# A minibinder against an SRPBCC domain protein

## The starting design

The target is an SRPBCC domain-containing protein from Alkalicoccobacillus, and the sequence used may be just one domain of it.

Target sequence: MEIPSIVQKTHINCSIDEVYKTLLSAQDWNQWFTDETTIDNHHITLVWTNWGKEKVTIKDGGRIINKIQNKHFSFEWSPGPELTTTVNFDLEEYNLGTDITVTETGYMEDHLHTLVYCAGGWGEALMLLKAYMEHGIKLRTSES

Starting binder, 65 residues: SFELYGDNRLFEDENGDLVISVSMELYDDDGDLLYYIKYVYTASDDKYYYYEIYIDGDKIEYEIR

Predicted complex (target, then binder):
């Protein structure tokens, strides 16, 4: 039984240099996706405060797996208890803009519910990034 | 095999507000809908928010703003 990978795609009307720089900038992550972000040579940490009805702090991210200028950025992810996945951003120039693909792998048959929620989460993330880069708007903010 | 489909959109509504619409569908290997989520919202104080979740073909949650 084959478990699907999460694959989400969009087009951003910005240069590939700008999109790649945005994905590697901790301060930029805070402008579209997170409340706090750190990125060093080995790890990325993403933090949301006041998350959900319970107003909790959520942290995710992990070890950076690979970085390829204007092409690829990947790191470990923890979508649920005792579950480690890999998140991959892949970039390609198209029509003076950038096609961006987020792929997440590592789900197993007993994680299908989490897979669906996280697939929606990465689809949302790409729309948030597009809004930030094309319109200068942070569409989703936490209360902090 | 399981099949995962999504539809994600960013658009302006009739008031000029940017809106996010996200949906995901997961089908089992018999072609039955196992999970479905959908939510819609804007950045401003006028948020649209709803979601529908199906478990084994049964809707378990639905919310409209």
């Amino acid at each position: 039984m084959e478990i699907p990978s999460i694959v989400q795609k969009t087009h951003i009307n910005c240069s590939i240099d700008e999109v790649y720089k945005t994905l590697l900038s901790a301060q930029d992550w805070n402008q579209w996706f997170t409340d706090e972000t750190t990125i060093d040579n080995h790890h990325i940490t993403l933090v949301w405060t006041n998350w959900g009805k319970e107003k909790v702090t959520i942290k995710d991210g992990g070890r950076i797996i690979n970085k390829i200028q204007n092409k690829h950025f990947s790191f470990e992810w923890s979508p649920g208890p005792e579950l480690t996945t890999t998140v991959n951003f892949d970039l390609e120039e198209y029509n003076l803009g950038t096609d961006i693909t987020v792929t997440e792998t590592g789900y197993m048959e007993d994680h299908l519910h989490t897979l669906v929620y996280c697939a929606g989460g990465w689809g949302e993330a790409l729309m948030l990034l597009k809004a930030y880069m094309e319109h200068g708007i942070k569409l989703r903010t936490s209360e902090s | 095999s399981f099949e995962l489909y999504g539809d994600n959109r960013l658009f302006e509504d009739e008031n000029g507000d940017l809106v996010i619409s996200v949906s995901m569908e997961l089908y089992d290997d018999d072609g039955d809908l196992l999970y479905y989520i959908k939510y819609v919202y804007t950045a401003s104080d006028d948020k649209y928010y709803y979601y529908e979740i199906y478990i084994d073909g049964d809707k378990i949650e639905y919310e409209i703003r």

All structures here are predicted, and each mutation's effect is inferred from a computed assessment of the interface, with nothing measured.

The binder lays three strands against the target's helical stretch from L112 to A131. At one end, binder F2, L4, L26 and Y35 gather around the target's N-terminus and its L112, L115 and V116. In the middle, binder V22 and M24 cover target A119 and G120, while binder Y39 and Y41 hydrogen bond to target E124. At the other end, binder L10, L18 and I20 meet the region of target M127, A131 and L139.

## Strand 1 and the neighbouring strands

The first mutant combines N8→H and M24→V. Binder N8 hydrogen bonds to target Q8 and rests on G123 and M127, while binder M24 covers target A119 and G120. The modelled interface improves, making this the best design so far. H8 keeps the asparagine's contacts, packs against target Q8 and adds a hydrogen bond to the backbone of target K9. V24 sits on target V116 and A119. Histidine's reach and valine's preference for strands may both help, but their effects cannot be separated.

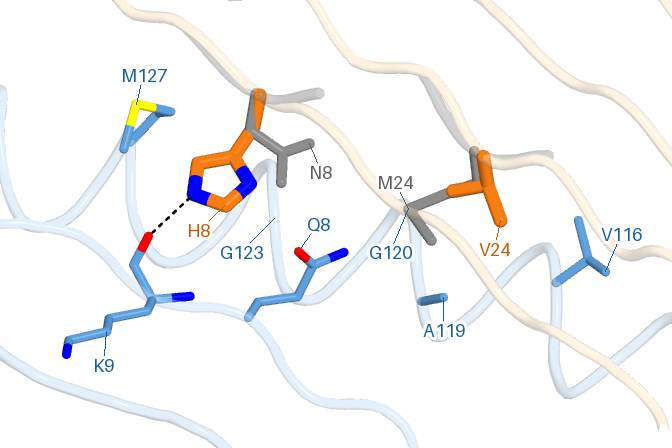
N8→H and M24→V near target Q8, K9, V116, A119 and M127, with old side chains in gray, new ones in orange and target residues in blue. These views use one predicted model apiece and draw its polar contacts as dashes; a bond that most other predictions lack is treated as absent in the text.

With H8 and V24 carried forward, V22→Q is paired with A43→W. Binder V22 lies against target G120 and E124, and binder A43 against target L139. Computed binding goes down sharply, and the binder has no reliable placement. Glutamine may be too long and polar for the close approach to a glycine, or tryptophan too bulky for the loop.

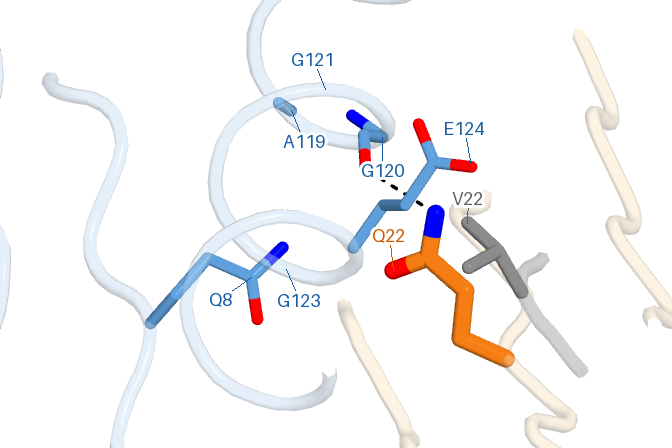
V22→Q beside target G120, G123 and E124.

L4→A and L10→I alter both ends of strand 1. Binder L4 touches target P4, I6, L115 and A119, and binder L10 touches target M127, K130 and A131. The modelled interface deteriorates severely, leaving the binding arrangement uncertain. Alanine gives up most of leucine's hydrophobic surface, and isoleucine branches nearer the backbone, so either could spoil the fit.

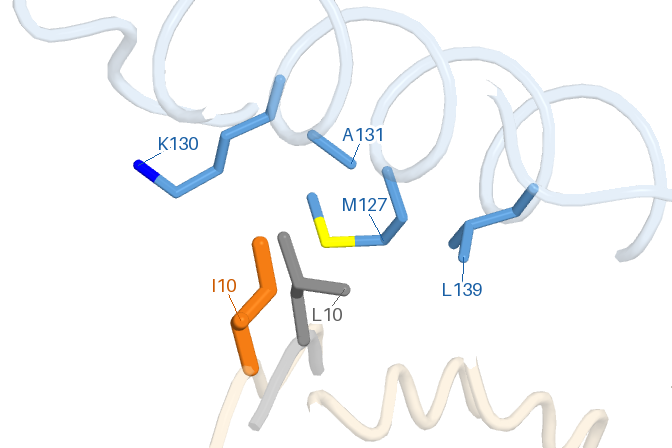
L10→I beside target M127, K130, A131 and L139.

Next come G6→D and Y35→T. Binder G6 only grazes target Q8, whereas binder Y35 spreads over target L112, H113 and V116. Computed binding falls a long way. D6 packs against target Q8, but T35 reaches only target V116. Losing the ring's coverage may be costly, as may putting a charge where there was no side chain.

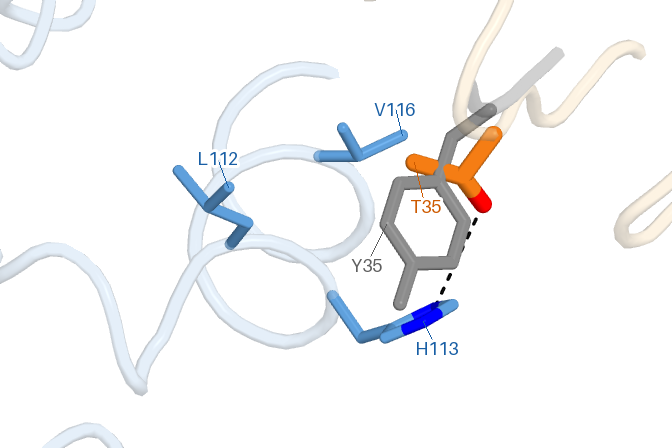
Y35→T with target L112, H113 and V116.

Another mutant carries L10→M and L26→Q. Binder L10 sits by target M127, K130 and A131, and binder L26 on target L112 and V116. The modelled interface deteriorates greatly, and no dependable pose emerges. Glutamine brings an amide to a hydrophobic patch, while flexible methionine may not reproduce leucine's shape.

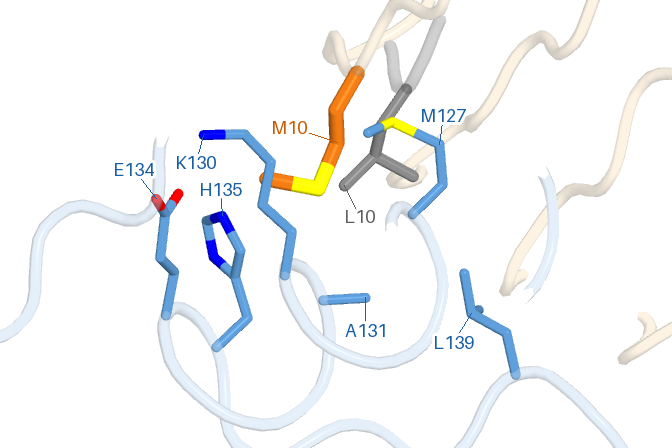
L10→M near target M127, K130, A131 and H135.

L26→Q also appears with L4→F. The two binder leucines share a patch, L4 on target P4, I6, L115 and A119, and L26 on target L112 and V116. Computed binding drops steeply, again without a trustworthy pose. The shared glutamine is a suspect in both mutants, though the phenylalanine ring could also crowd this corner.

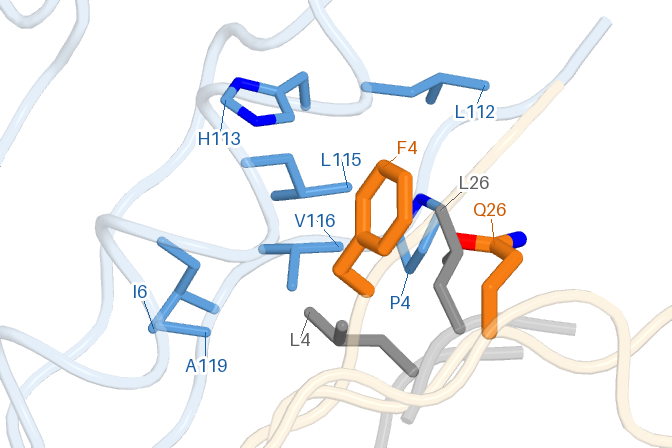
L4→F and L26→Q laid onto the earlier design's pose, near target P4, I6, L112, L115 and V116.

H8→Y and R9→M change adjacent residues. Binder H8 hydrogen bonds to target Q8 and the K9 backbone and packs on G123 and M127, while binder R9 just brushes target M127. The modelled interface deteriorates. Yet Y8 keeps the histidine's contacts and adds packing on target K9, and M9 stays as peripheral as the arginine. The contacts do not explain this result.

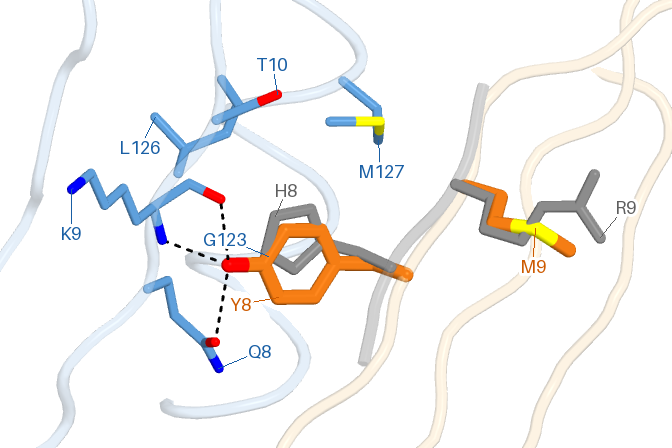
H8→Y and R9→M near target Q8, K9, G123 and M127.

## The N-terminal loop

F2→Y comes with Y62→D. Binder F2 packs against target M1, I3, P4 and L112, and binder Y62, on strand 5, has no lasting contact with the target. Computed binding goes up, and this mutant becomes the best design so far. Y2 preserves the ring's packing and also reaches target E109, with which it forms a hydrogen bond. D62 stays off the interface. The added hydroxyl is an appealing explanation, although an indirect effect of D62 cannot be excluded.

Contacts also shift at the far end. Binder Y39 gains target S142, and binder Y41 gains target T141 and a hydrogen bond to the R140 backbone. Meanwhile binder L10, L18 and I20 release target K130, H135 and L139, respectively.

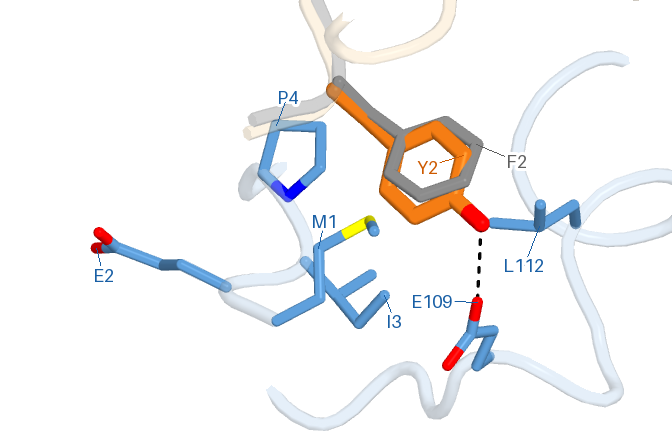
F2→Y among target M1, I3, P4, E109 and L112.

## Strand 3 and position 6

The design now holds Y2, H8, V24 and D62, and to these G6→M and I37→Y are added. Binder G6 scarcely meets target Q8, and binder I37 rests on target V116 and Y117. The modelled interface deteriorates substantially. M6 reaches target V7, Q8 and A119, while Y37 trades target V116 for G120. Binder Y41 and Y48 lose their hydrogen bonds to the target's S142 backbone. The larger side chains may change how the sheet sits on the helix.

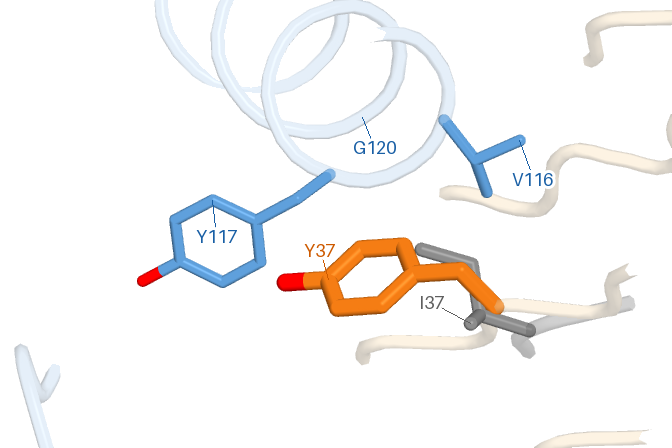
I37→Y with target V116, Y117 and G120.

G6→M is then paired with Y41→F. In contrast to the glycine's faint touch on target Q8, binder Y41 hydrogen bonds to target E124 and the backbone of R140 and S142, and packs on T141. Computed binding goes far down. M6 lies against target I6, V7, Q8 and A119, and F41 packs on target E124 and L128 without the tyrosine's hydrogen bonds. Removing the hydroxyl probably loosens the hold on the target's C-terminal loop, though M6 may share the cost.

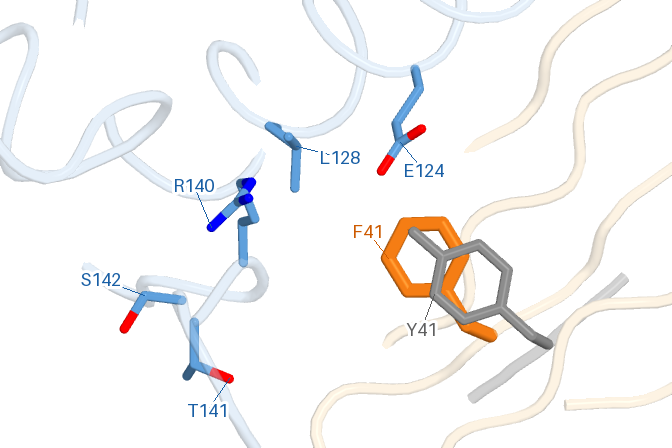
Y41→F near target E124, L128, R140, T141 and S142.

In the next mutant, G6→M accompanies I64→Y. Binder G6 lies at the edge of target Q8, and binder I64 makes no consistent target contact. Here the modelled interface deteriorates. Y64 remains away from the target, while M6 again meets target I6, V7, Q8 and A119. Binder L4 loses target I6, and the hydrogen bonds to the target's S142 backbone disappear. This suggests that methionine adds contacts at the expense of existing ones, although it is not the only change.

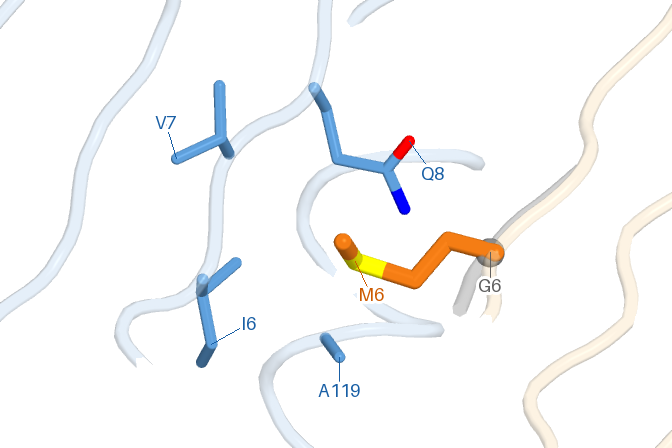
G6→M against target I6, V7, Q8 and A119.

I37→Y and Y41→F are also tried together, replacing the binder isoleucine on target V116 and Y117 and the binder tyrosine that links target E124 to the C-terminal loop. Computed binding goes down. Y37 again leaves target V116 for G120, and F41 touches target L128, L139 and R140 with no hydrogen bonds. The decline is smaller than when either mutation accompanies M6, consistent with the methionine being a burden of its own.

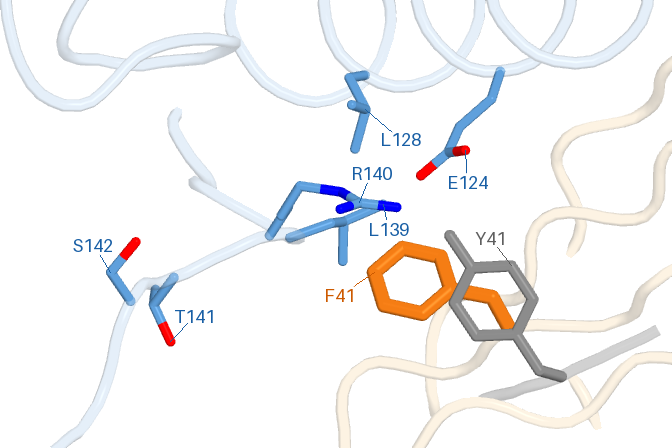
Y41→F with target E124, L128, L139, R140 and S142.

Y35→D and D45→A act at opposite ends of the interface. Binder Y35 covers target L112, H113 and V116, and binder D45 makes a backbone hydrogen bond with target R140. The result is a poorer modelled interface. D35 hydrogen bonds to target H113 and keeps V116 but loses L112, while A45 has no stable target contact. Like threonine earlier, aspartate covers less of the helix than tyrosine, and its new hydrogen bond apparently cannot offset the combined losses.

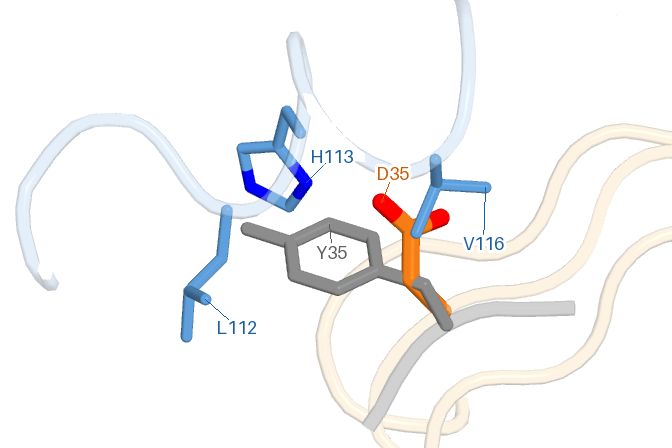
Y35→D beside target L112, H113 and V116.

L34→Y and I37→V both lie on strand 3, where binder L34 skims target L112 and binder I37 packs on target V116 and Y117. Computed binding declines. Y34 now packs on target L112, and V37 keeps both of the isoleucine's partners, so local contacts offer little explanation. Farther off, binder Y39 and Y41 lose part of their hold on the target's C-terminal loop. As in several recent mutants, the contacts with target K130, H135 and L139 return without any overall gain.

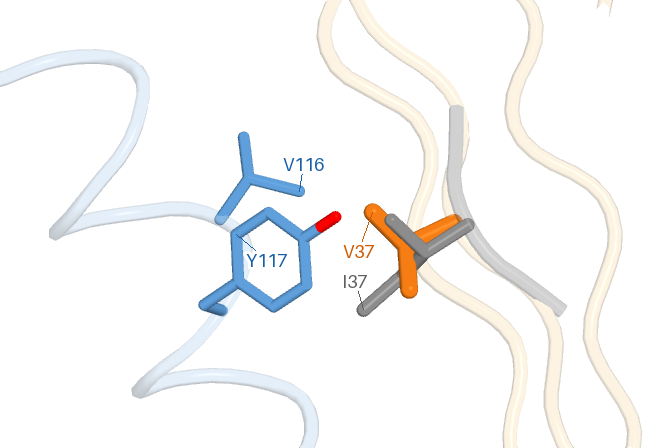
I37→V against target V116 and Y117.

## Around target E124

R9→M is combined with V22→A. Binder R9 has only a glancing contact with target M127, while binder V22 packs against target G120 and E124. The modelled interface deteriorates markedly. M9 remains marginal, A22 hardly reaches either of the valine's partners, and binder Y39 loses its hydrogen bond to target E124. Alanine probably leaves a central gap. Together with the glutamine mutant, this suggests that position 22 needs a compact hydrophobic side chain of about valine's size.

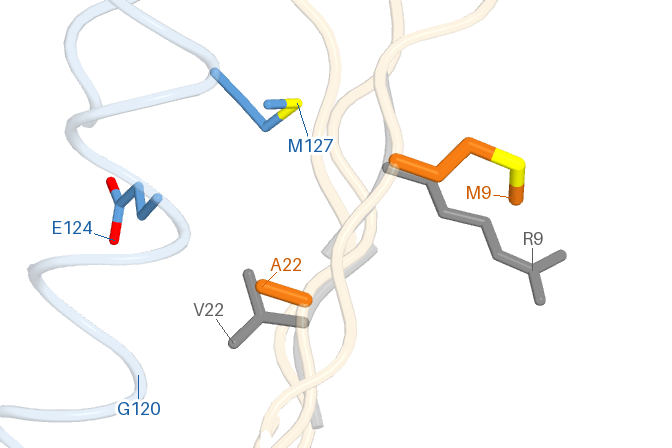
V22→A and R9→M near target G120, E124 and M127.

Y39→L and Y41→F replace the binder tyrosines that hydrogen bond to target E124 and contact S142. Computed binding goes down by a wide margin. L39 makes little contact with target E124, and F41 settles on target L128 and L139. Neither side chain can donate a hydrogen bond, which likely leaves the glutamate's carboxylate poorly satisfied beneath the binder.

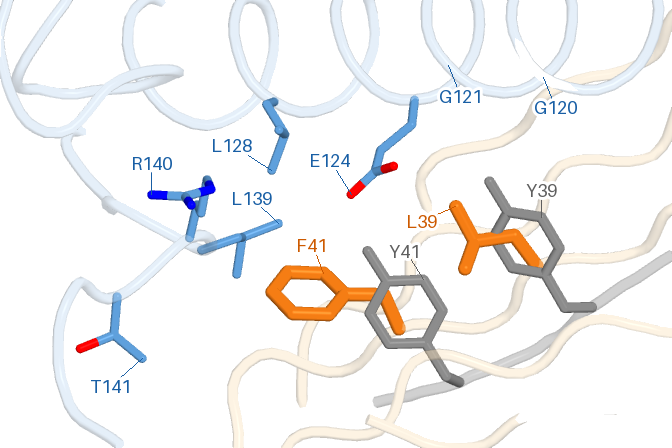
Y39→L and Y41→F around target E124, L128 and L139.

## The leucines of strands 1 and 2

R9→K and L26→I are both chemically conservative. Binder R9 sits at the fringe of target M127, and binder L26 packs on target L112 and V116. The modelled interface deteriorates drastically, and the binder's position becomes uncertain. Since isoleucine is hydrophobic, the polarity of glutamine cannot explain every decline involving position 26. Leucine's particular shape may matter, although the lysine could also contribute.

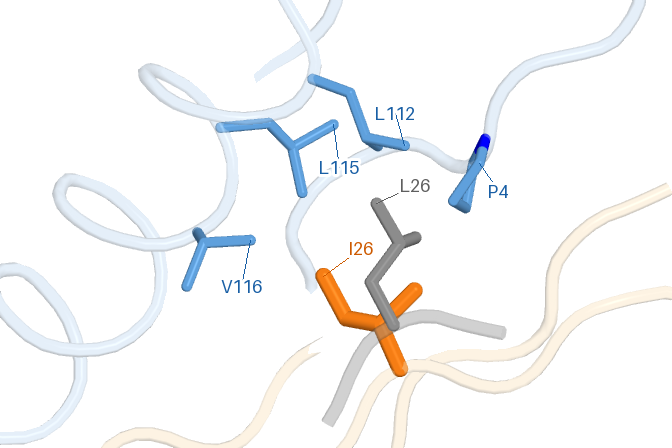
L26→I near target P4, L112, L115 and V116.

L4→I is paired with I37→V. Binder L4 contacts target P4, I6 and L115, and binder I37 contacts target V116 and Y117. Computed binding goes down. Of these target partners, I4 retains only P4 and V37 only V116. Earlier branching at position 4 and a shorter side chain at position 37 both appear to thin the packing.

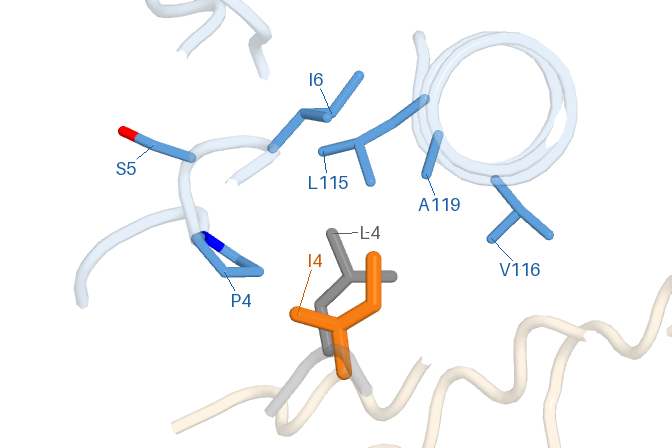
L4→I near target P4, I6, L115 and A119.

L10→K comes with D46→A. Binder L10 lies on target M127 and A131, while binder D46 is only lightly in touch with target R140. The modelled interface deteriorates heavily, with no convincing pose. Lysine puts a charge on a hydrophobic spot near target K130, and alanine removes a possible attraction to target R140. Isoleucine and methionine at position 10 also accompanied large declines, so the preference may be for leucine's shape as well as its hydrophobicity.

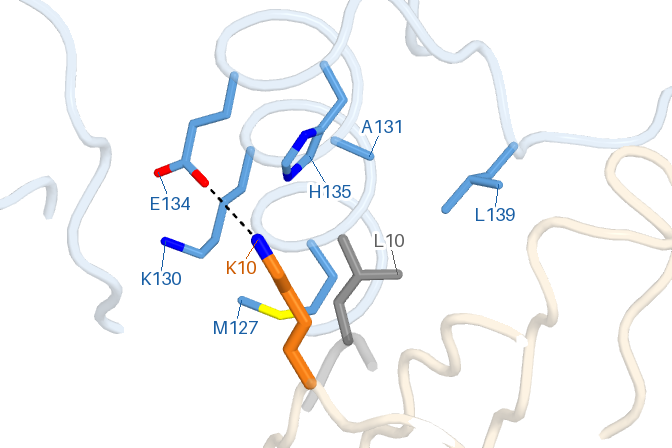
L10→K near target M127, K130, A131 and E134.

## The whole interface

The best design overall carries F2→Y, N8→H, M24→V and Y62→D. Its computed binding is far above that of the starting design, and its interface is predicted with confidence.

Final binder sequence: SYELYGDHRLFEDENGDLVISVSVELYDDDGDLLYYIKYVYTASDDKYYYYEIYIDGDKIEDEIR

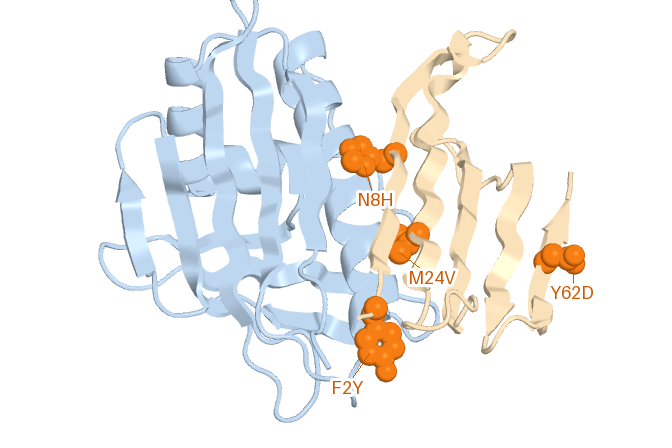
The final complex, with the target in pale blue, the binder in pale orange and the side chains that differ from the start as orange spheres.

The predictions favor a closely fitted hydrophobic sheet over the target's helical face. Binder L4 covers target P4, I6 and L115, binder L26 covers target L112 and V116, and binder L10 covers target M127 and A131. Compact valines at binder positions 22 and 24 suit the surface around target A119 and G120, with binder I37 and the broad ring of Y35 completing the cover of target V116.

They also favor ring side chains that pack and hydrogen bond at once: binder Y2 at target E109, binder H8 at target Q8 and K9, and binder Y39 and Y41 at target E124 and the C-terminal loop.

Because mutations were made in pairs, individual preferences remain inferences. The predictions argue against replacing binder L4, L10 or L26, even with similar residues, against resizing V22 or I37, and against adding a side chain at G6. They also disfavor shrinking binder Y35 or removing the hydroxyls that serve target E124, even when new contacts appear in exchange.